Recognition of a phage tail assembly protein by an antibody Fv

The target was a phage tail assembly protein from Betaproteobacteria.

Target sequence: MQEMIKLSTAIKLNDVLVNQLQLREPTVGDQLDVQVLGKSDAEREQLMFARLCDCAPNDLRQLTLRDYKKLQDAYFRLLSDDREP

Starting Fv, numbered sequentially along each chain: VH: EVQLQESGPSLVKPSQTLSLTCSVTGDSVSRRLWSWIRKFPGNKLEYMGYIHRSGIYLYHPSLKSRISITRDTSKNQHYLQLSSVTTEDTATYYCANGFAYYWGEGTLVTVSA VL: DIVLTQSPATLSVTPGDSVSLSCRASQSVSKLLHWYQQKSHESPRLLIKYATTLMSGIPSRFSGSGSGTDFTLSINSVETEDFGMYFCQQLSFSGITFGGGTKLEIK

Backbone model:
């Protein structure tokens, strides 16, 4: 499963300007890795989102707070099955 | 229609492990996120944690040394274990799907000597 | 740890009144906030997901608004079946928490 996030402000990844990010579903390996590597909940969140977007954690520092909130929302949409029973 | 049913002891002694089972019908445990929530006397709700279909989990920070949430997809059940209980763990325990769309009926667990 | 503060703690109204229940988060939760109703001797029921989305089967007199830190549950023309407890819940990467609740009771 993946979520497409359209950015209001483009960012630079690998010298290419992008206006969207693709988030994949997290795995147990991702969770275990960020638990070890991150020292705070905020850092673990950033590390997780960077892994899901397949970019470096420093790349996400370019996001506006508005666009970062879109990643937070998408994370929970990926965890949730939003289909009602 | 999804249905959830908690089962387990209604009385547990201090220092023991509380073990509860959630039996699910109308949906598959392997496809969803499954939660445990408890309600203390005085109408205070606490989100205890979840297990996601991928195996990812989240535990309440105050519980994470004592809690385990697991699942058995072949039995279509998920479980709560809470170790080293005290009287402060007396509550009605609910299982739920998602964060939470449907709730079980709840089961009162009293921790008392 | 994100704290949700619900106010008022108790709201006494007459059927037919319109009311607003407040939920304030200690830090931004975007729109990741749910509202629940719990009547006596029942399990909680999800009313509104993601701040504004009314769940299927919930009467249209219920609505939600807000984003970030300030959220409101509105009930237009309260009916006798609406009395009970109302809880907000936030979803964040670091944890999921409930507010302390608002009791809606008959005046």
């Amino acid at each position: 499963m993946q979520e497409m996030i359209k950015l209001s402000t483009a960012i630079k990844l690998n010298d290419v300007l992008v206006n969207q990010l693709q988030l994949r579903e997290p795995t147990v390996g991702d969770q275990l890795d960020v638990q070890v590597l991150g020292k705070s909940d905020a850092e673990r969140e950033q590390l997780m989102f960077a892994r899901l977007c397949d970019c470096a954690p420093n790349d996400l520092r370019q996001l506006t707070l508005r666009d970062y909130k879109k990643l937070q929302d998408a994370y929970f949409r990926l965890l949730s099955d939003d289909r009602e029973p | 229609e999804v249905q959830l049913q908690e089962s387990g002891p209604s009385l547990v002694k201090p220092s023991q492990t509380l073990s509860l089972t959630c039996s699910v019908t109308g949906d598959s445990v392997s496809r969803r996120l499954w939660s445990w929530i408890r309600k203390f006397p005085g109408n205070k709700l606490e989100y205890m944690g979840y297990i996601h279909r991928s195996g990812i989990y989240l535990y309440h920070p105050s519980l994470k040394s004592r809690i385990s949430i697991t699942r058995d997809t072949s039995k279509n059940q998920h479980y709560l274990q809470l170790s080293s209980v005290t009287t402060e763990d007396t509550a009605t325990y609910y299982c739920a799907n998602g964060f939470a769309y449907y709730w079980g009926e709840g089961t009162l667990v009293t921790v008392s000597a | 740890d994100i704290v949700l503060t619900q106010s008022p703690a108790t709201l006494s109204v007459t059927p037919g009144d319109s009311v607003s229940l407040s939920c304030r988060a200690s830090q931004s939760v975007s729109k990741l906030l749910h509202w629940y109703q719990q009547k006596s001797h029942e399990s909680p029921r999800l009313l509104i997901k993601y701040a504004t989305t009314l769940m299927s089967g919930i009467p249209s007199r219920f609505s939600g608004s807000g984003s970030g830190t300030d959220f409101t549950l509105s009930i237009n023309s309260v009916e006798t079946e609406d009395f009970g407890m109302y809880f907000c819940q936030q979803l964040s990467f670091s944890g999921i928490t409930f507010g302390g609740g608002t009791k809606l009771e008959i005046k």

Nothing was measured in a laboratory; all structures and effects on binding were computed predictions.

1. The mutant combining heavy I56T with light F93R ranked far lower than the starting design. Heavy I56 had rested against target P26, T27, V28 and Q31, and light F93 against target R44, E45, M48 and Y75. No reliable pose emerged, perhaps because polar and charged groups were poor substitutes for these nonpolar surfaces.

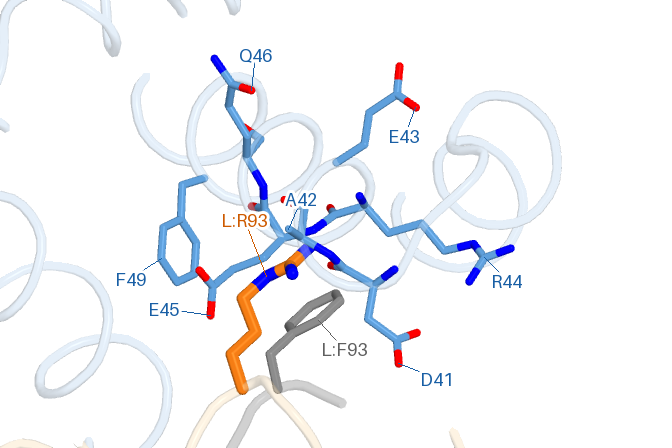
Light F93R is laid onto the earlier pose near target D41, R44 and E45, with the old side chain gray, the new one orange and target residues blue. In every panel, a dashed line is a polar contact in that particular model; some don't hold up in repeat predictions, and the text doesn't count them.

2. Heavy G55L, heavy Y102W and light S94F were together predicted to be damaging. Light F94 kept the serine's contact with target D41 and reached A42, while heavy L55, like the glycine, only grazed target V28. Heavy W102 lost the tyrosine's packing against target P85, which may have outweighed the gain.

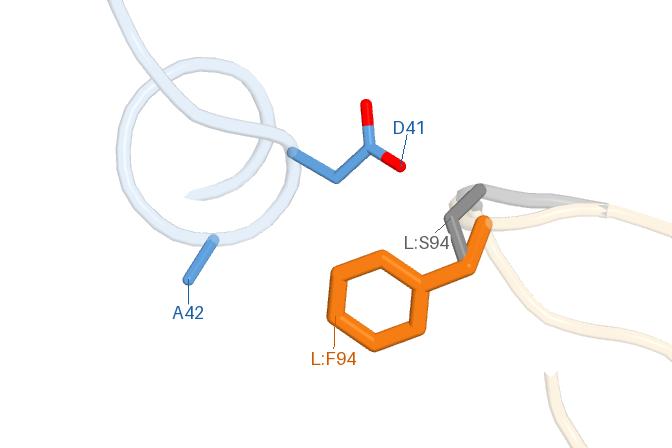
Light S94F is shown with target D41 and A42.

3. With heavy H52D, heavy G55E and light L32F, the design ranked much lower. Heavy H52 had contacted target L79, and light L32 target D73 and F76, but the mutant could not be placed with confidence. Added negative charge near an acidic target surface, or crowding by the new ring, could have been responsible.

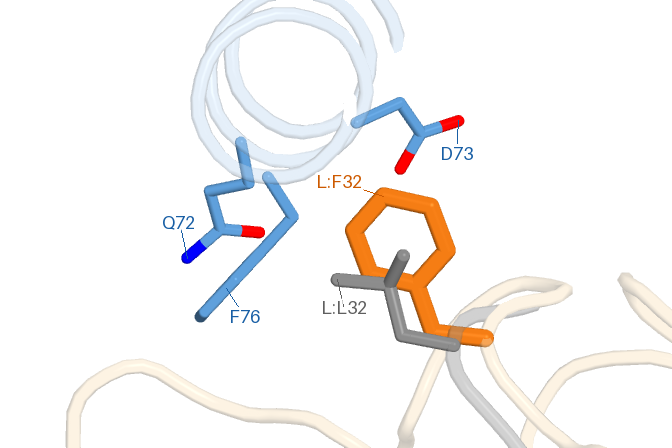
Light L32F appears beside target Q72, D73 and F76.

4. Heavy R53Y, light L32F and light L91F were predicted to be severely damaging. The edits removed the arginine that had paired with target E25 and enlarged the leucines lying against target F76. That ring may have left little room for larger neighbours, although the pose was too uncertain to tell.

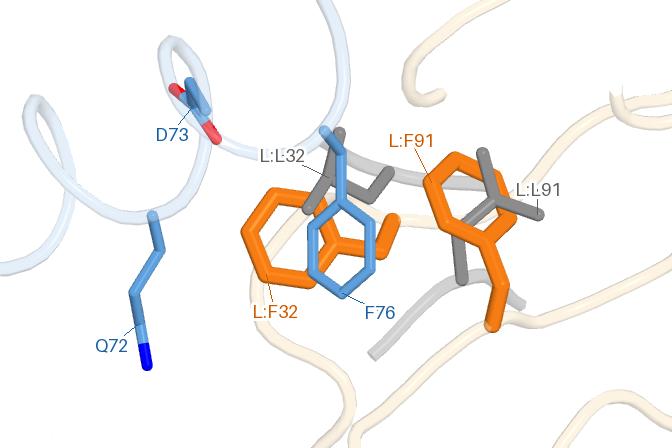
Light L32F and L91F are drawn with target Q72, D73 and F76.

5. The mutant bearing heavy I56N, light L91N and light F93H ranked far lower. Polar side chains replaced hydrophobic ones that had lain against target V28, F76 and M48, respectively. No dependable pose was found, consistent with a loss of packing across the site.

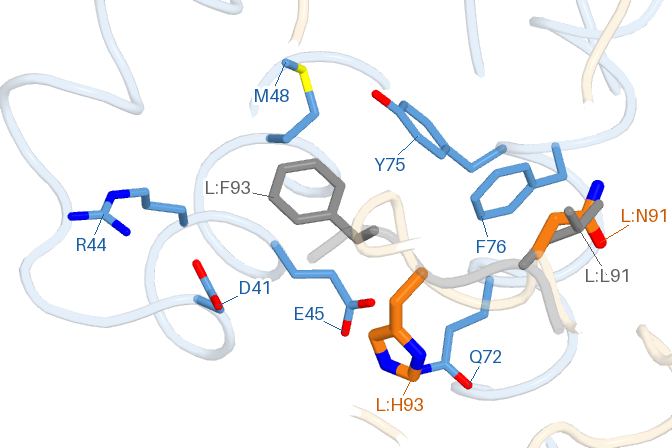
Light F93H and L91N are overlaid on the earlier pose with target M48, Y75 and F76.

6. Light S92R, F93Y and S94G were predicted to be strongly damaging. Light Y93 retained the phenylalanine's partners, and light R92 remained at the fringe of target F76. Light G94, lacking a side chain, gave up most contact with target D41. Elsewhere, heavy Y101 lost its hydrogen bond to target D82, and a new salt bridge from heavy R53 to target D81 apparently did not compensate.

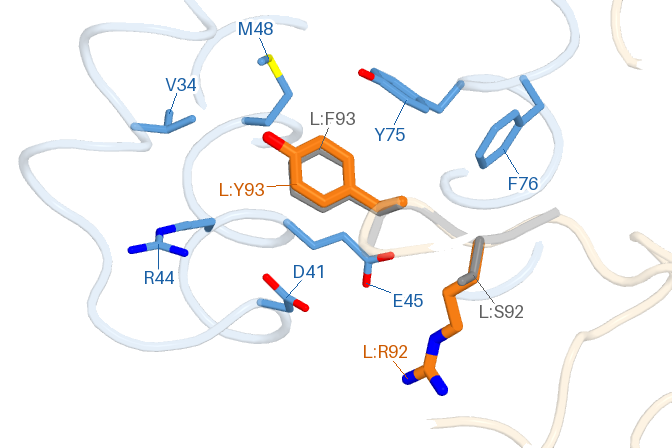
Light F93Y and S92R are shown among target R44, E45, M48, Y75 and F76.

7. Combining heavy H52T, light Y50L and light S56V gave a much lower rank. Heavy T52 still met target L79, but light L50 lacked the hydroxyl that had bonded to target S80 and D82, a plausible cost. The faint contact of light S56 with target E84 also vanished, as did the packing of heavy V2 and Y102 against target P85.

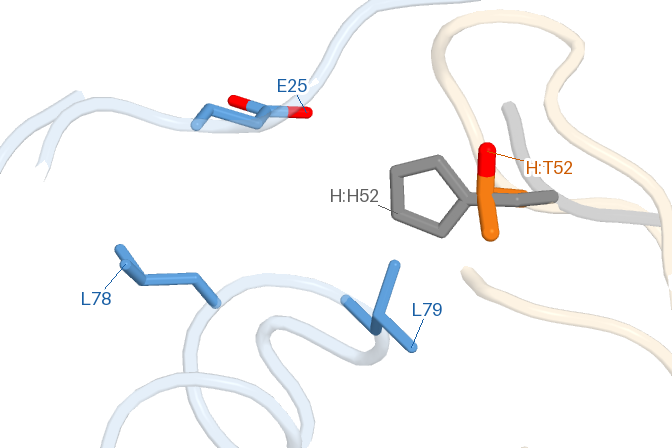
Heavy H52T appears with target E25, L78 and L79.

8. Heavy L33G with light S92D was predicted to be highly damaging. The glycine removed packing against target L79, and the aspartate put a negative charge near target E45. These changes probably outweighed new contacts from heavy Y50, Y57 and L58 to target L79, Q35 and F76, respectively.

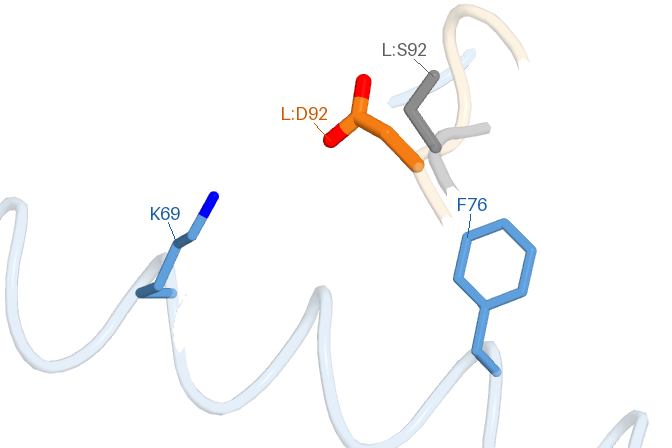
Light S92D is drawn with target K69 and F76.

9. The mutant with light S30N and K31V ranked higher and became the best design so far, carrying both edits forward. Light S30 had hydrogen-bonded to target D73; the longer asparagine, whose amide can both donate and accept, bonded to target Q72 and D73 and lay against K69 and D73. Light position 31 stayed marginal, making the asparagine the likelier contributor, though it was not tested alone. Heavy R53 also gained a salt bridge to target D81 and heavy S54 a hydrogen bond to the target P26 backbone, while heavy V2 left target P85.

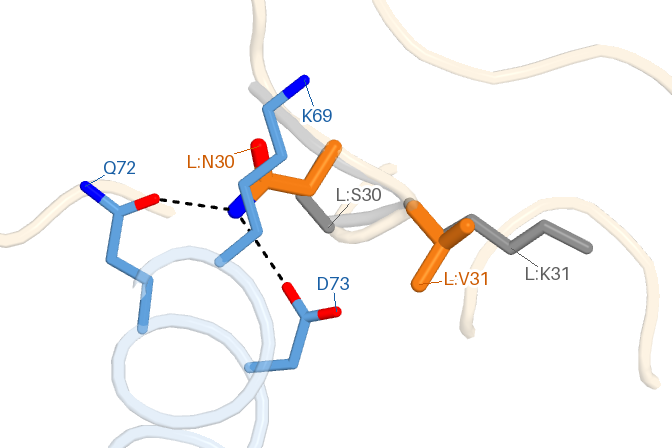
Light S30N and K31V are shown beside target K69, Q72 and D73.

10. Heavy R32D, heavy Y102F and light F93Y ranked far lower than the best design so far. Heavy R32 had formed a salt bridge with target D81, so reversing its charge may have turned attraction into repulsion. Without a trustworthy pose, the effects of the aromatic exchanges remained unclear.

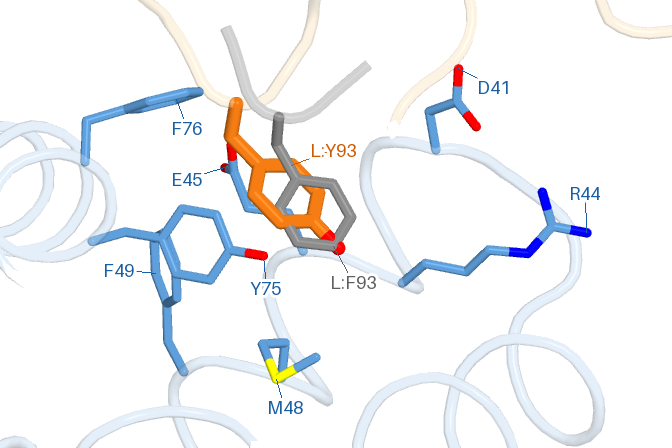
Light F93Y appears among target R44, E45, M48 and Y75.

11. Heavy I56L and light L32I were predicted to be very damaging. Light I32 kept the leucine's partners, target D73 and F76, whereas heavy L56 lost target T27. Nearby bonds also disappeared: heavy R53 to target D81, heavy S54 to target P26, and light N30 to target D73. Moving a side-chain branch may have been enough to disturb these loops.

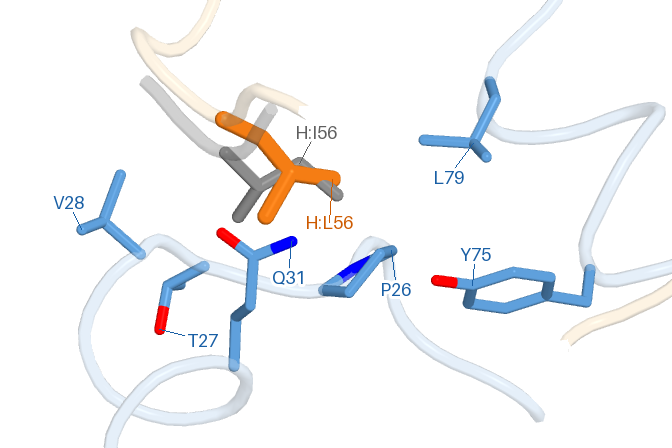
Heavy I56L is shown with target P26, T27, V28 and Q31.

12. The mutant containing heavy I56T, N97T and Y102N ranked lower. Heavy T56 lost target V28 but kept the isoleucine's other partners, and heavy position 97 made no lasting contact before or after. Heavy N102 no longer reached target P85, a possible cost despite a new hydrogen bond from heavy Y101 to target S80.

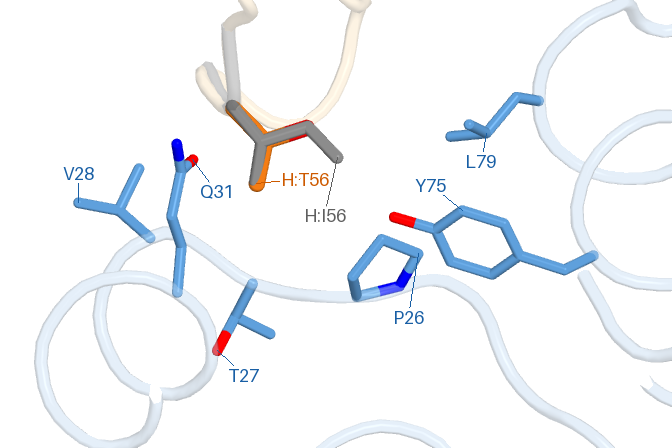
Heavy I56T is drawn beside target P26, T27, V28 and Q31.

13. Heavy I56A, heavy Y57F and light L32S were predicted to be severely damaging. The mutant had no convincing pose. Heavy Y57 had engaged target Q31 through a backbone hydrogen bond, which phenylalanine could in principle preserve, so the shortened side chains at heavy 56 and light 32 seemed the likelier causes.

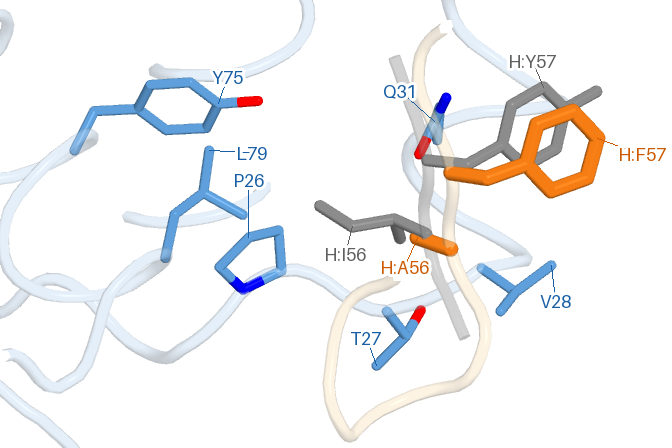
Heavy I56A and Y57F appear with target P26, T27, V28 and Q31.

14. With heavy R31I and R32Q, the design ranked lower. Heavy position 31 only brushed target D81 in either form. Neutral heavy Q32 could not keep the salt bridge to that aspartate, and heavy R53 lost its own bridge there. New packing of heavy I56 against target L79 apparently failed to offset the lost charge pairing.

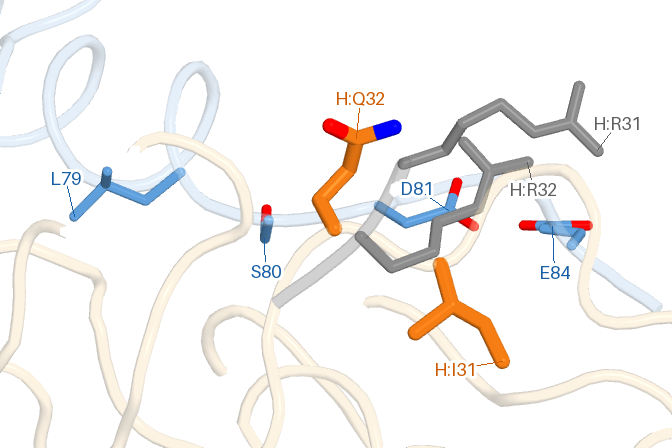
Heavy R32Q and R31I are shown near target L79, S80, D81 and E84.

15. Heavy R31K, heavy I56V and light V31R were predicted to be advantageous, and all were carried forward in the new best design so far. Heavy V56 retained target P26, T27 and Q31 but lost V28. Heavy K31 stayed peripheral to target D81, and light R31 had no stable partner, so the contacts did not explain the gain. Since heavy T56 had also lost target V28, that loss alone seemed unlikely to explain mutant 12.

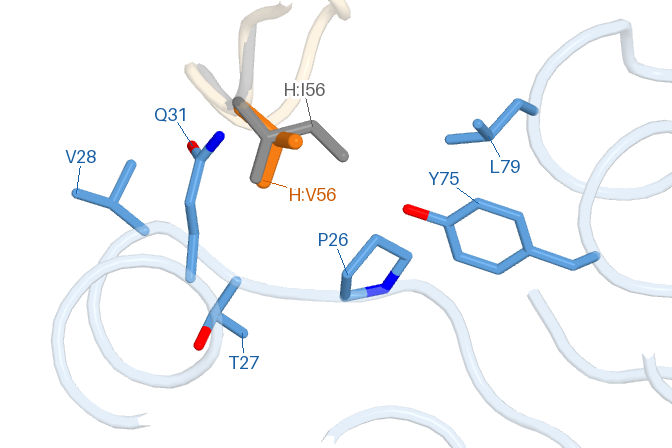
Heavy I56V is drawn with target P26, T27, V28 and Q31.

16. Light N30S with light L32S ranked lower than the best design so far. Light S30 kept a hydrogen bond to target D73 but lost K69 and Q72, while light S32 traded packing against target D73 and F76 for hydrogen bonding to D73. Further hydrogen bonds formed from heavy H52, light S28 and light R31 to target L79, K69 and D73, respectively. These polar gains seemingly could not replace the fit of the larger side chains.

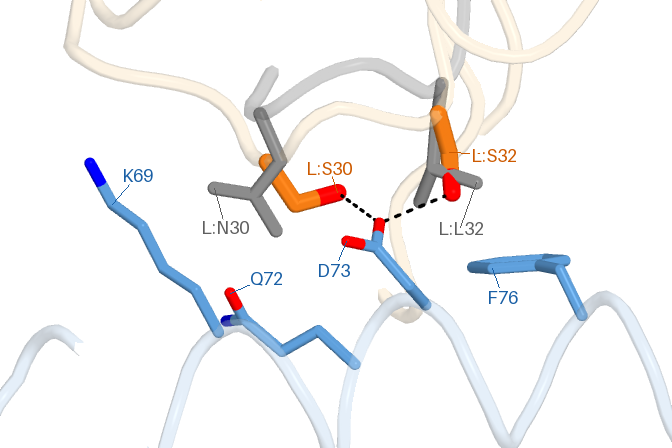
Light N30S and L32S appear beside target K69, Q72, D73 and F76.

17. Heavy R53N, light N30R and light F93I were predicted to be strongly damaging. They removed the charge paired with target E25 and D81, the amide bonded to target Q72 and D73, and the ring against target M48 and Y75. Any of these losses could have mattered, and the mutant's placement was uncertain.

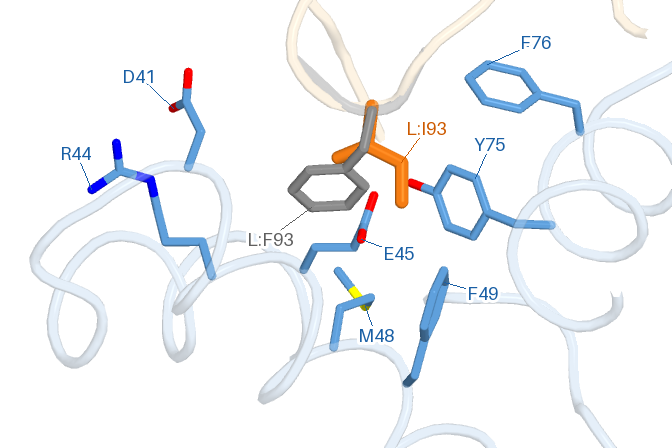
Light F93I is shown among target R44, E45, M48 and Y75.

The best design overall was mutant 15, which ranked far higher than the start and had a confidently predicted interface. Its net edits were heavy R31K, heavy I56V, light S30N and light K31R.

Final sequence: VH: EVQLQESGPSLVKPSQTLSLTCSVTGDSVSKRLWSWIRKFPGNKLEYMGYIHRSGVYLYHPSLKSRISITRDTSKNQHYLQLSSVTTEDTATYYCANGFAYYWGEGTLVTVSA VL: DIVLTQSPATLSVTPGDSVSLSCRASQSVNRLLHWYQQKSHESPRLLIKYATTLMSGIPSRFSGSGSGTDFTLSINSVETEDFGMYFCQQLSFSGITFGGGTKLEIK

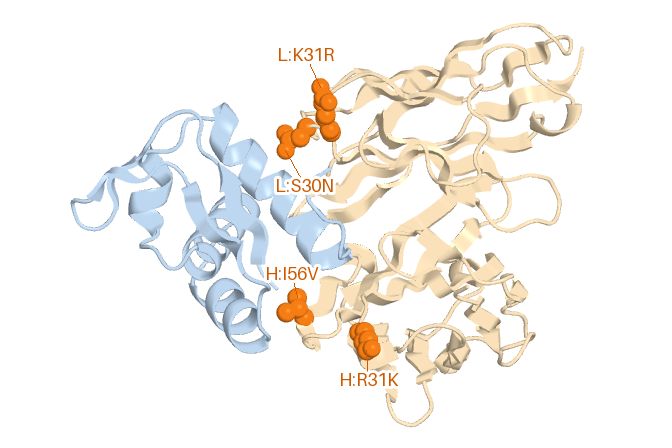
The whole final complex is shown with the target pale blue, the binder pale orange and the side chains that differ from the start as orange spheres.

Because every mutant combined edits, the preferences of single positions remained inferences. The predictions favored a largely hydrophobic centre, with light L32, light L91 and heavy F99 against target F76, and heavy L33, H52 and F99 against target L79. Beside it, they favored phenylalanine at light 93, against target R44, E45, M48 and Y75, and a nonpolar, beta-branched valine or isoleucine at heavy 56, against target P26, T27 and Q31.

Around this packing, the predictions favored matched polar partners: asparagine at light 30 for target Q72 and D73, arginines at heavy 32 and 53 for target D81 and E25, and light K49, light Y50 and heavy Y101 for target D82. They disfavored combinations that placed acids near the target's carboxylates, removed those arginines, replaced light F93, or shrank, enlarged or reshaped the central leucines, even when new hydrogen bonds formed in return.